User: A phenylalanine sits in a loop just beyond a largely hydrophobic helical patch on my target, a LysR family transcriptional regulator from Streptomycetaceae. What does this site want from a 94-residue minibinder?

Target: MLELRHFQVLRAIAHEGSLAGAARALRYTQPTVTYHLTTLESHFGAPLFHRGPRGAALTEVGKALLPHAEAVDFRPPIAPRATRASSTWPP

Starting binder: SLSAEVQLKIAETFSNIAAEELKELQEAHARGIPAATKQDLLRVIRSIESLERMLASVEANNPDDPKVQRKAKRLLRRLAKLRPGKEKLAKAVQ

Here is the predicted structure of the unmutated complex.
Amino acid sequence: MLELRHFQVLRAIAHEGSLAGAARALRYTQPTVTYHLTTLESHFGAPLFHRGPRGAALTEVGKALLPHAEAVDFRPPIAPRATRASSTWPP
Amino acid sequence: SLSAEVQLKIAETFSNIAAEELKELQEAHARGIPAATKQDLLRVIRSIESLERMLASVEANNPDDPKVQRKAKRLLRRLAKLRPGKEKLAKAVQ
């Protein structure tokens, strides 16, 4: 059900401070980022970010999840694809 | 503050993922294949220990809820089965 890419989306939004920034970093569309975030929020039954005009900040649930998401995304060469976008996504 | 339901869902989700990752790391170590750094393994171990603390807190805060008690105890038993493997790998990895 949940995949590594869902937690990669969580980490990217937390790092970039916005859904748009995460989309750019992951080379996803913003609707795709929103879809994965919605999947996570449905799974946990709670919002993971407070969203507003200044961007996105972690909720208490988001803060609780983030260290665990970071722990499971540790194995090279299976690291998050954001830094390897050129090998997975055009250009 | 996190509800008991959310905390149990976090612990269940990540206990399953951590068990799978540790199993893969143990199999790679047995074959002499470097699959992760010591730092990576320590992060998984710290995650497991944090989940154990979360579950203990959920038990303490919900003493009269038998569904919460049963699920927390089941997840704690699952995490306890991972301790010998994570300790062996932590000792072997440098």
């Amino acid at each position: 059900m949940l995949e590594l890419r869902h937690f990669q989306v969580l980490r990217a939004i937390a790092h970039e401070g916005s859904l748009a920034g995460a989309a750019r970093a992951l080379r996803y569309t913003q609707p795709t980022v929103t879809y994965h975030l919605t999947t996570l929020e449905s799974h946990f039954g709670a919002p993971l970010f407070h969203r507003g005009p200044r961007g996105a900040a972690l909720t208490e649930v988001g803060k609780a999840l983030l260290p665990h998401a970071e722990a499971v995304d540790f194995r090279p060469p299976i690291a998050p694809r954001a830094t390897r976008a050129s090998s997975t996504w055009p250009p | 503050s996190l509800s008991a339901e959310v905390q149990l869902k976090i612990a269940e989700t990540f206990s399953n993922i951590a068990a799978e990752e540790l199993k893969e790391l143990q199999e790679a170590h047995a074959r002499g294949i470097p699959a992760a750094t010591k730092q990576d393994l320590l992060r998984v171990i710290r995650s497991i220990e944090s989940l154990e603390r979360m579950l203990a807190s959920v038990e303490a805060n919900n003493p009269d809820d038998p569904k919460v008690q049963r699920k927390a105890k089941r997840l704690l038993r699952r995490l306890a089965k991972l301790r010998p493997g994570k300790e062996k790998l932590a000792k072997a990895v440098q």

Model: All structures and outcomes here are computed predictions about the interface, not measurements. That phenylalanine is the target's F74, and the binder's first two helices meet both it and the patch. Each variant is built on and compared with the baseline, the best design so far.

User: True or false: with I to V at position 10 and K to E at position 67, the binder binds less well.

Model: True, predicted binding is weaker. In helix 1, the shorter valine still meets target F44 and L65 and adds H68, but the binder shifts and its S1 loses a backbone hydrogen bond to target E60. Position 67, in helix 3, has no lasting contact, though neither mutation is isolated.

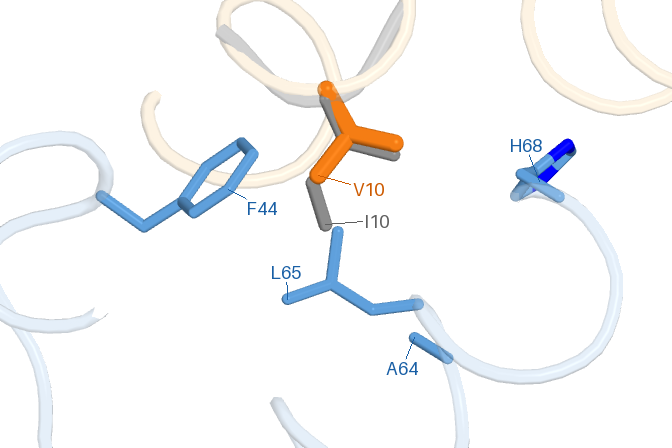
I to V at position 10, with the old side chain gray, the new one orange, and target F44, L65 and H68 blue. Here and below, any dashes link polar atoms that lie close in one sampled model; the text follows the consensus of the predictions, so the two can differ.

User: So if I introduce F to Y at position 14 and E to Q at position 21, does binding go down?

Model: Yes, it is predicted to drop sharply. Both helix 1 residues gain hydrogen bonds to the target's backbone, and the pose moves. Binder F14 sits among target F7, L65, H68, A69 and V72, a mostly nonpolar pocket that may accommodate a hydroxyl poorly, but Q21 could share the blame.

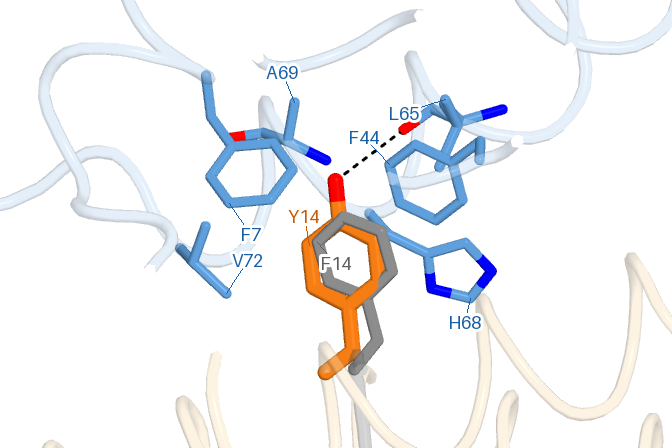
F to Y at position 14, among target F7, L65, H68, A69 and V72.

User: Compared with the baseline, does E to R at position 21 improve binding?

Model: Yes, predicted binding improves, and this becomes the baseline. Arginine keeps glutamate's contact with target F74 and donates a hydrogen bond to the backbone of target V72, which a carboxylate cannot do. That plausibly outweighs losing the binder's S1 bond.

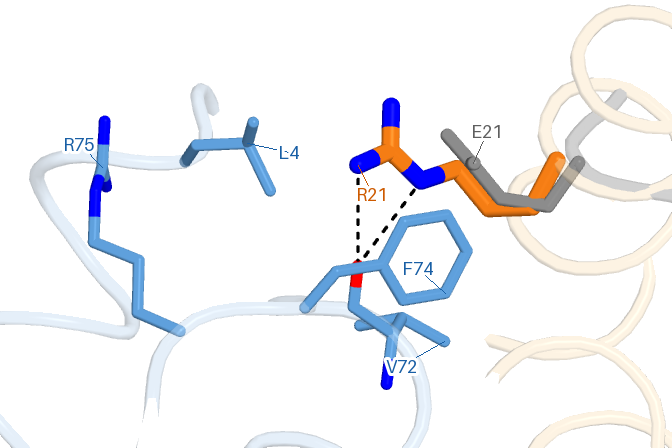
E to R at position 21, near target L4, V72 and F74.

User: If you tried F to W at position 14 and L to P at position 51, what would you anticipate?

Model: A large predicted decline. Tryptophan hydrogen-bonds to target H68 but gives up F7 and L65, suggesting it is too bulky for the pocket. Proline hardly reaches H68 and may distort helix 2. Binder R21 and S47 also lose their hydrogen bonds.

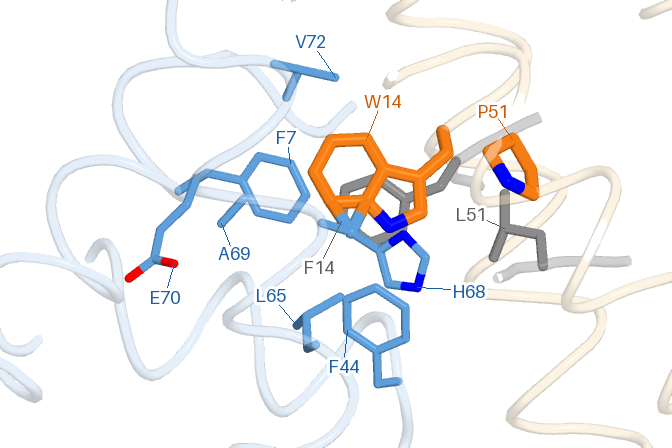
F to W at position 14 and L to P at position 51, with target F7, L65 and H68.

User: True or false: Q to E at position 39 weakens binding.

Model: False; it is predicted to bind about as well. Neither residue at this helix 2 position holds on to the target, and the baseline stays.

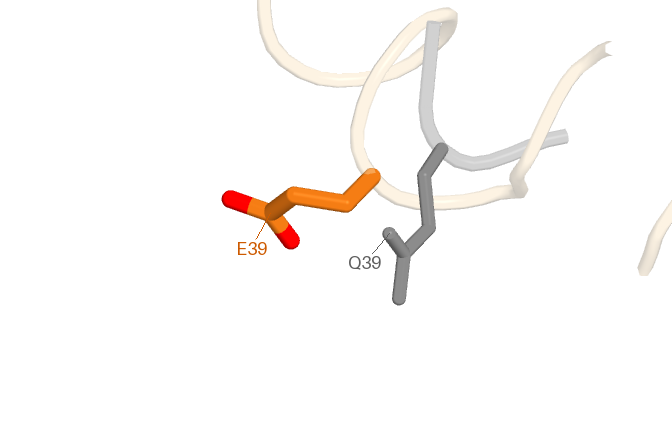
Q to E at position 39, with no target residue close enough to draw.

User: If I introduce E to D at position 12 and R to K at position 43, does binding fall?

Model: No, predicted binding rises, and both mutations carry forward. Lysine in helix 2 rests against target A71 as arginine does, while position 12 in helix 1 stays out of contact. The bond from binder S1 to target E60 returns, but the mutated residues' own contacts don't explain the gain.

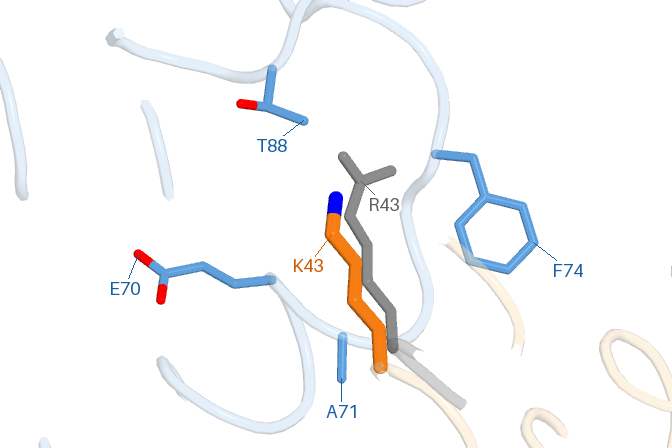
R to K at position 43, near target E70, A71 and F74.

User: Does the variant with A to K at position 56 bind better than the baseline?

Model: No, computed binding is on a par, so it is not kept. This helix 2 position makes no stable target contact either way.

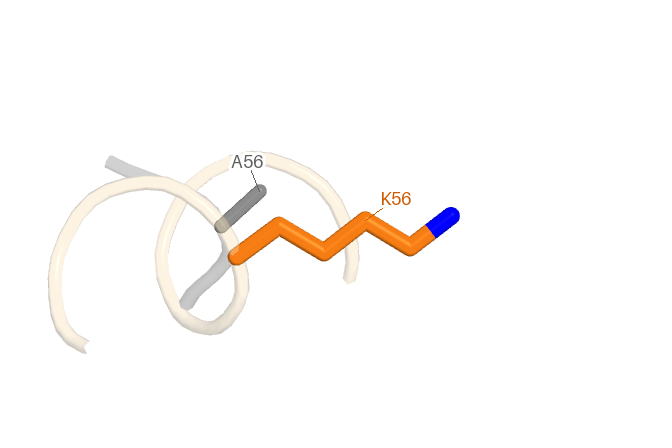
A to K at position 56, with no target residue nearby.

User: What would you expect from T to I at position 13 and R to D at position 21?

Model: A steep decline in predicted binding. In helix 1, isoleucine still touches target H43 and F44 but lacks the hydroxyl that bonds to H43. Aspartate forms salt bridges with target R75 and R81, yet forfeits arginine's backbone bond and its packing against target L4, V72 and F74. The new charge pairs apparently cannot repay the combined losses.

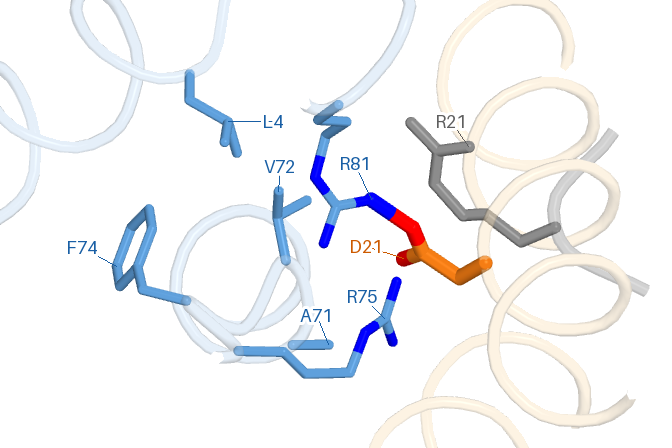
R to D at position 21, with target V72, F74, R75 and R81.

User: True or false: with L to N at position 51, the binder falls short of the baseline.

Model: True, it is predicted to bind less well. Leucine lies against target H68, whereas the polar asparagine only grazes it, and binder R21 slips off target L4 and V72. Nonpolar cover for that histidine ring seems useful.

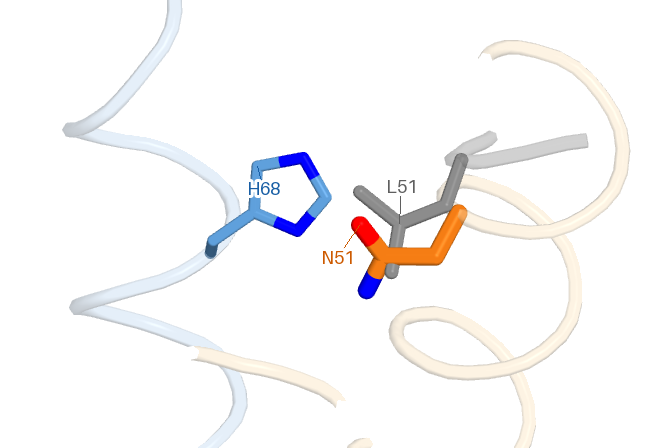
L to N at position 51, beside target H68.

User: So with K to I at position 9 and T to W at position 13, does binding go down?

Model: Yes, modelled binding drops a long way. In helix 1, isoleucine keeps target F44 but loses H43. Tryptophan gives up threonine's H43 bond and F44 contact, lying against target L2 and F7 instead. Releasing H43 at both positions is a plausible cause.

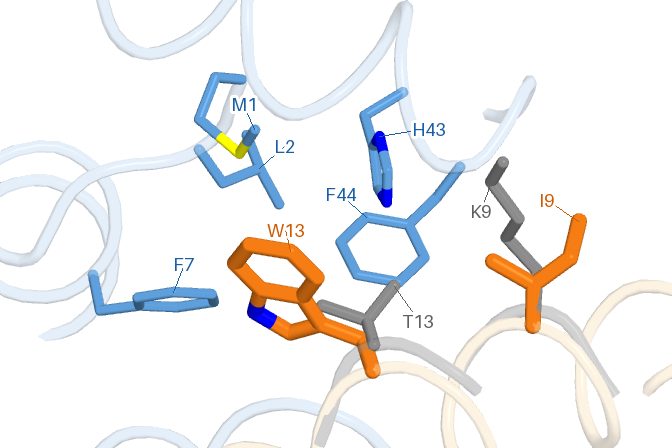
T to W at position 13 and K to I at position 9, with target L2, F7, H43 and F44.

User: Does E to I at position 59 improve on the baseline?

Model: No, predicted binding is comparable. This helix 2 position has no persistent target contact before or after. Binder R21 loses touch with target L4, at no evident cost.

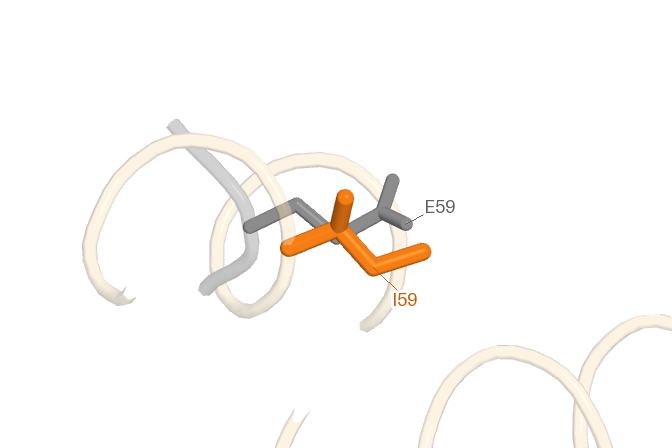
E to I at position 59, with no target residue in range.

User: What do you anticipate for K to Q at position 9?

Model: Essentially no predicted change. Lysine leans on target H43 and F44; glutamine keeps F44 and hydrogen-bonds to both the side chain and backbone of H43. Those bonds may merely replace bonds to water, and binder R21 also loses its packing with target V72.

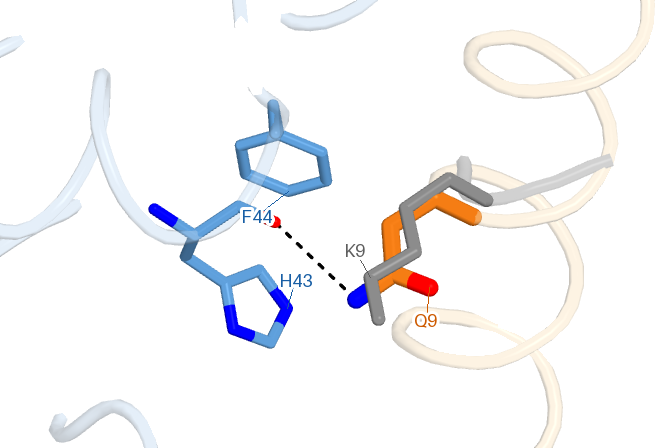
K to Q at position 9, beside target H43 and F44.

User: True or false: K to E at position 9 makes binding worse.

Model: False; computed binding is much the same. Glutamate retains contact with target H43 and F44 and adds a hydrogen bond to H43. The sign of the charge seems unimportant here, and the baseline keeps lysine.

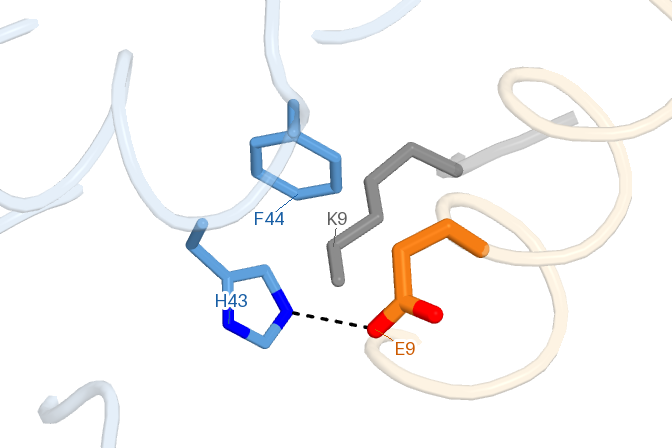
K to E at position 9, beside target H43 and F44.

User: If I introduce I to N at position 10 and K to H at position 43, does binding drop?

Model: Yes, predicted binding falls severely. No reliable pose emerges, so the new contacts are unknown. In the baseline, binder I10 sits against target F44 and L65, and binder K43 against target A71. A polar amide probably suits the first, oily patch poorly, but the histidine may contribute.

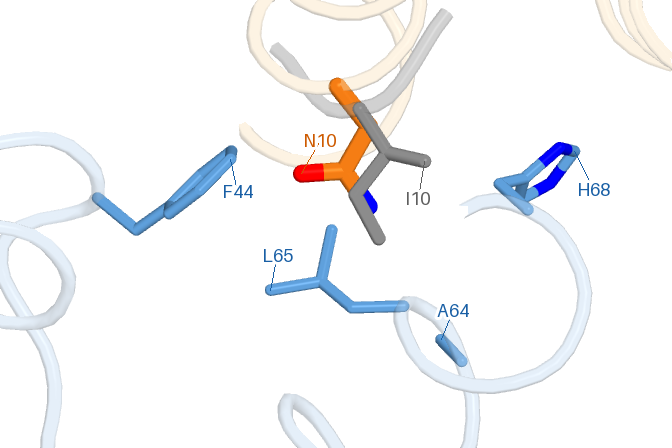
I to N at position 10, with target F44, A64, L65 and H68.

User: Against the baseline, do L to A at position 25 and A to K at position 56 improve binding?

Model: Yes, predicted binding improves, and both join the baseline. Alanine in helix 1 gives up leucine's contact with target F74, while binder R21 gains a hydrogen bond to that residue's backbone. Binder K9 also bonds to the backbone of target H43, and binder T13 meets target F7. K56 makes no steady contact and is neutral alone, which points to the alanine, perhaps because it leaves the target loop room to settle.

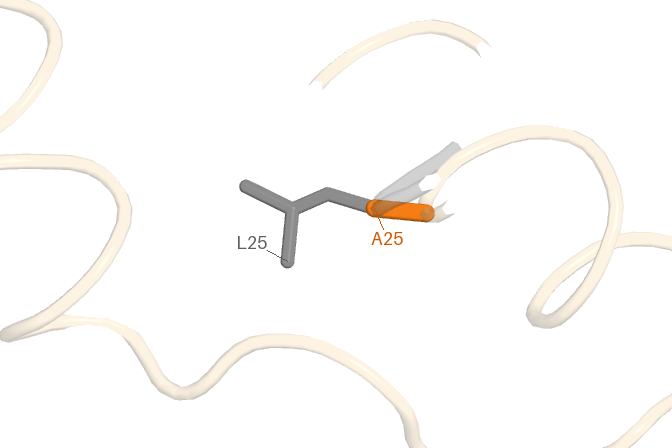
L to A at position 25, with the old binder laid onto the new pose and no target residue close enough to draw.

User: What would you expect from I to L at position 17 and I to T at position 33?

Model: About the same predicted binding, so the baseline stands. Leucine preserves helix 1's hydrophobic contact with target F7 and V72, while threonine, in a binder loop, lets go of target P77. The pose shifts and binder R21 loses its bond to target F74, so neither lost contact appears essential.

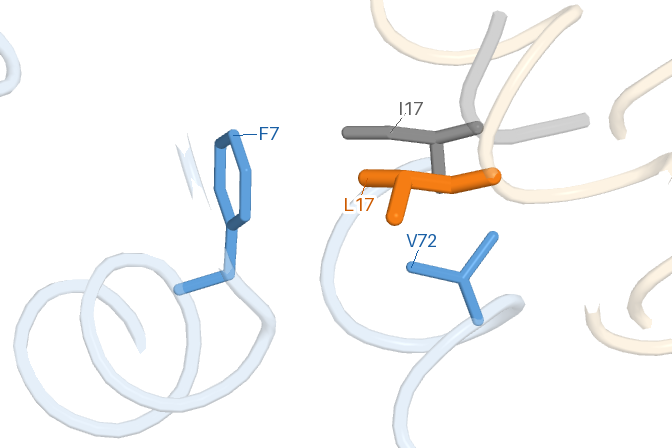
I to L at position 17, near target F7 and V72.

User: True or false: L to V at position 2 with R to S at position 21 weakens binding.

Model: True, modelled binding declines. Valine, in the binder's opening loop, keeps target E60 and V61. Serine still touches target F74 but loses L4 and both backbone bonds, probably for lack of reach. The binder also shifts, shedding contacts at its K9 and T13. Serine is the likelier cause, though it isn't tested alone.

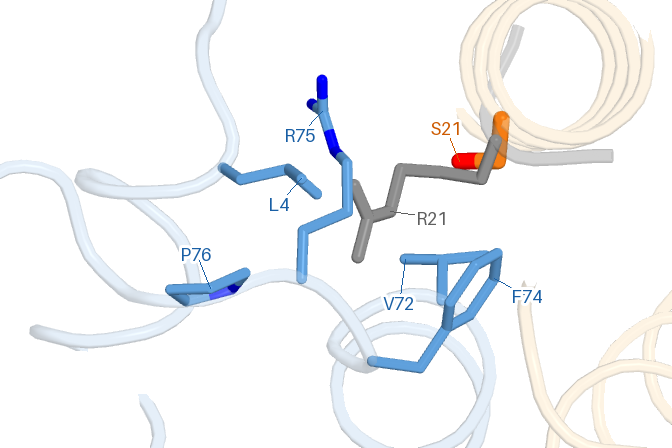
R to S at position 21, with target L4, V72 and F74.

User: So if I introduce T to L at position 13 and R to M at position 21, does binding go down?

Model: Yes, it is predicted to drop greatly. Leucine contacts target L2, F7 and F44 but cannot hydrogen-bond to H43. Methionine touches only target V72, without arginine's backbone bonds, and binder V44 loses target F74. Nonpolar packing seems a poor substitute for these polar links taken together.

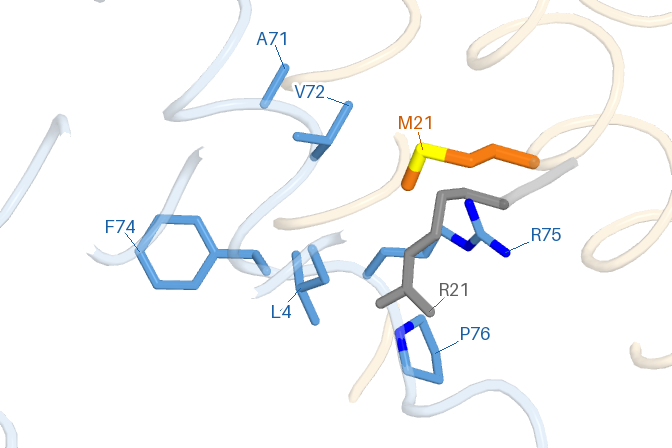
R to M at position 21, with target L4, V72 and F74.

User: Which design comes out best overall?

Model: The one with E to D at position 12, E to R at position 21, L to A at position 25, R to K at position 43 and A to K at position 56. It is predicted to bind far better than the start, with a confidently modelled interface.

Final binder: SLSAEVQLKIADTFSNIAAERLKEAQEAHARGIPAATKQDLLKVIRSIESLERMLKSVEANNPDDPKVQRKAKRLLRRLAKLRPGKEKLAKAVQ

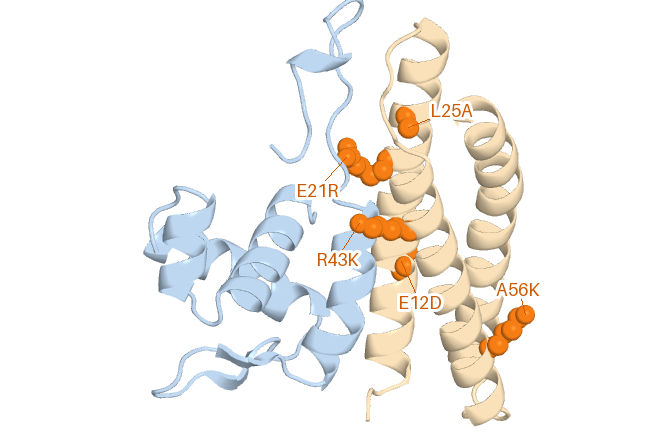
The final complex, with the target pale blue, the binder pale orange and side chains that differ from the start as orange spheres.

User: What does this target want from a binder?

Model: The predictions favor a hydrophobic stripe on helix 1, with binder I10, F14 and I17 covering target F7, F44, L65 and V72. Polar anchors flank it: a small hydroxyl-bearing residue at position 13 for target H43, and a long hydrogen-bond donor, arginine, at position 21 for the target backbone around V72 and F74. On helix 2, binder S47 and a nonpolar L51 engage target H68, while binder D40 and V44 meet target F74. A small residue appears to suit position 25, and position 9 accepts lysine, glutamine or glutamate.

The predictions disfavor asparagine at position 51. From paired mutations, and so less certainly, they also disfavor proline there, a smaller or polar residue at 10, larger rings at 14, bulky nonpolar residues at 13, and trading away arginine at 21, even for new salt bridges.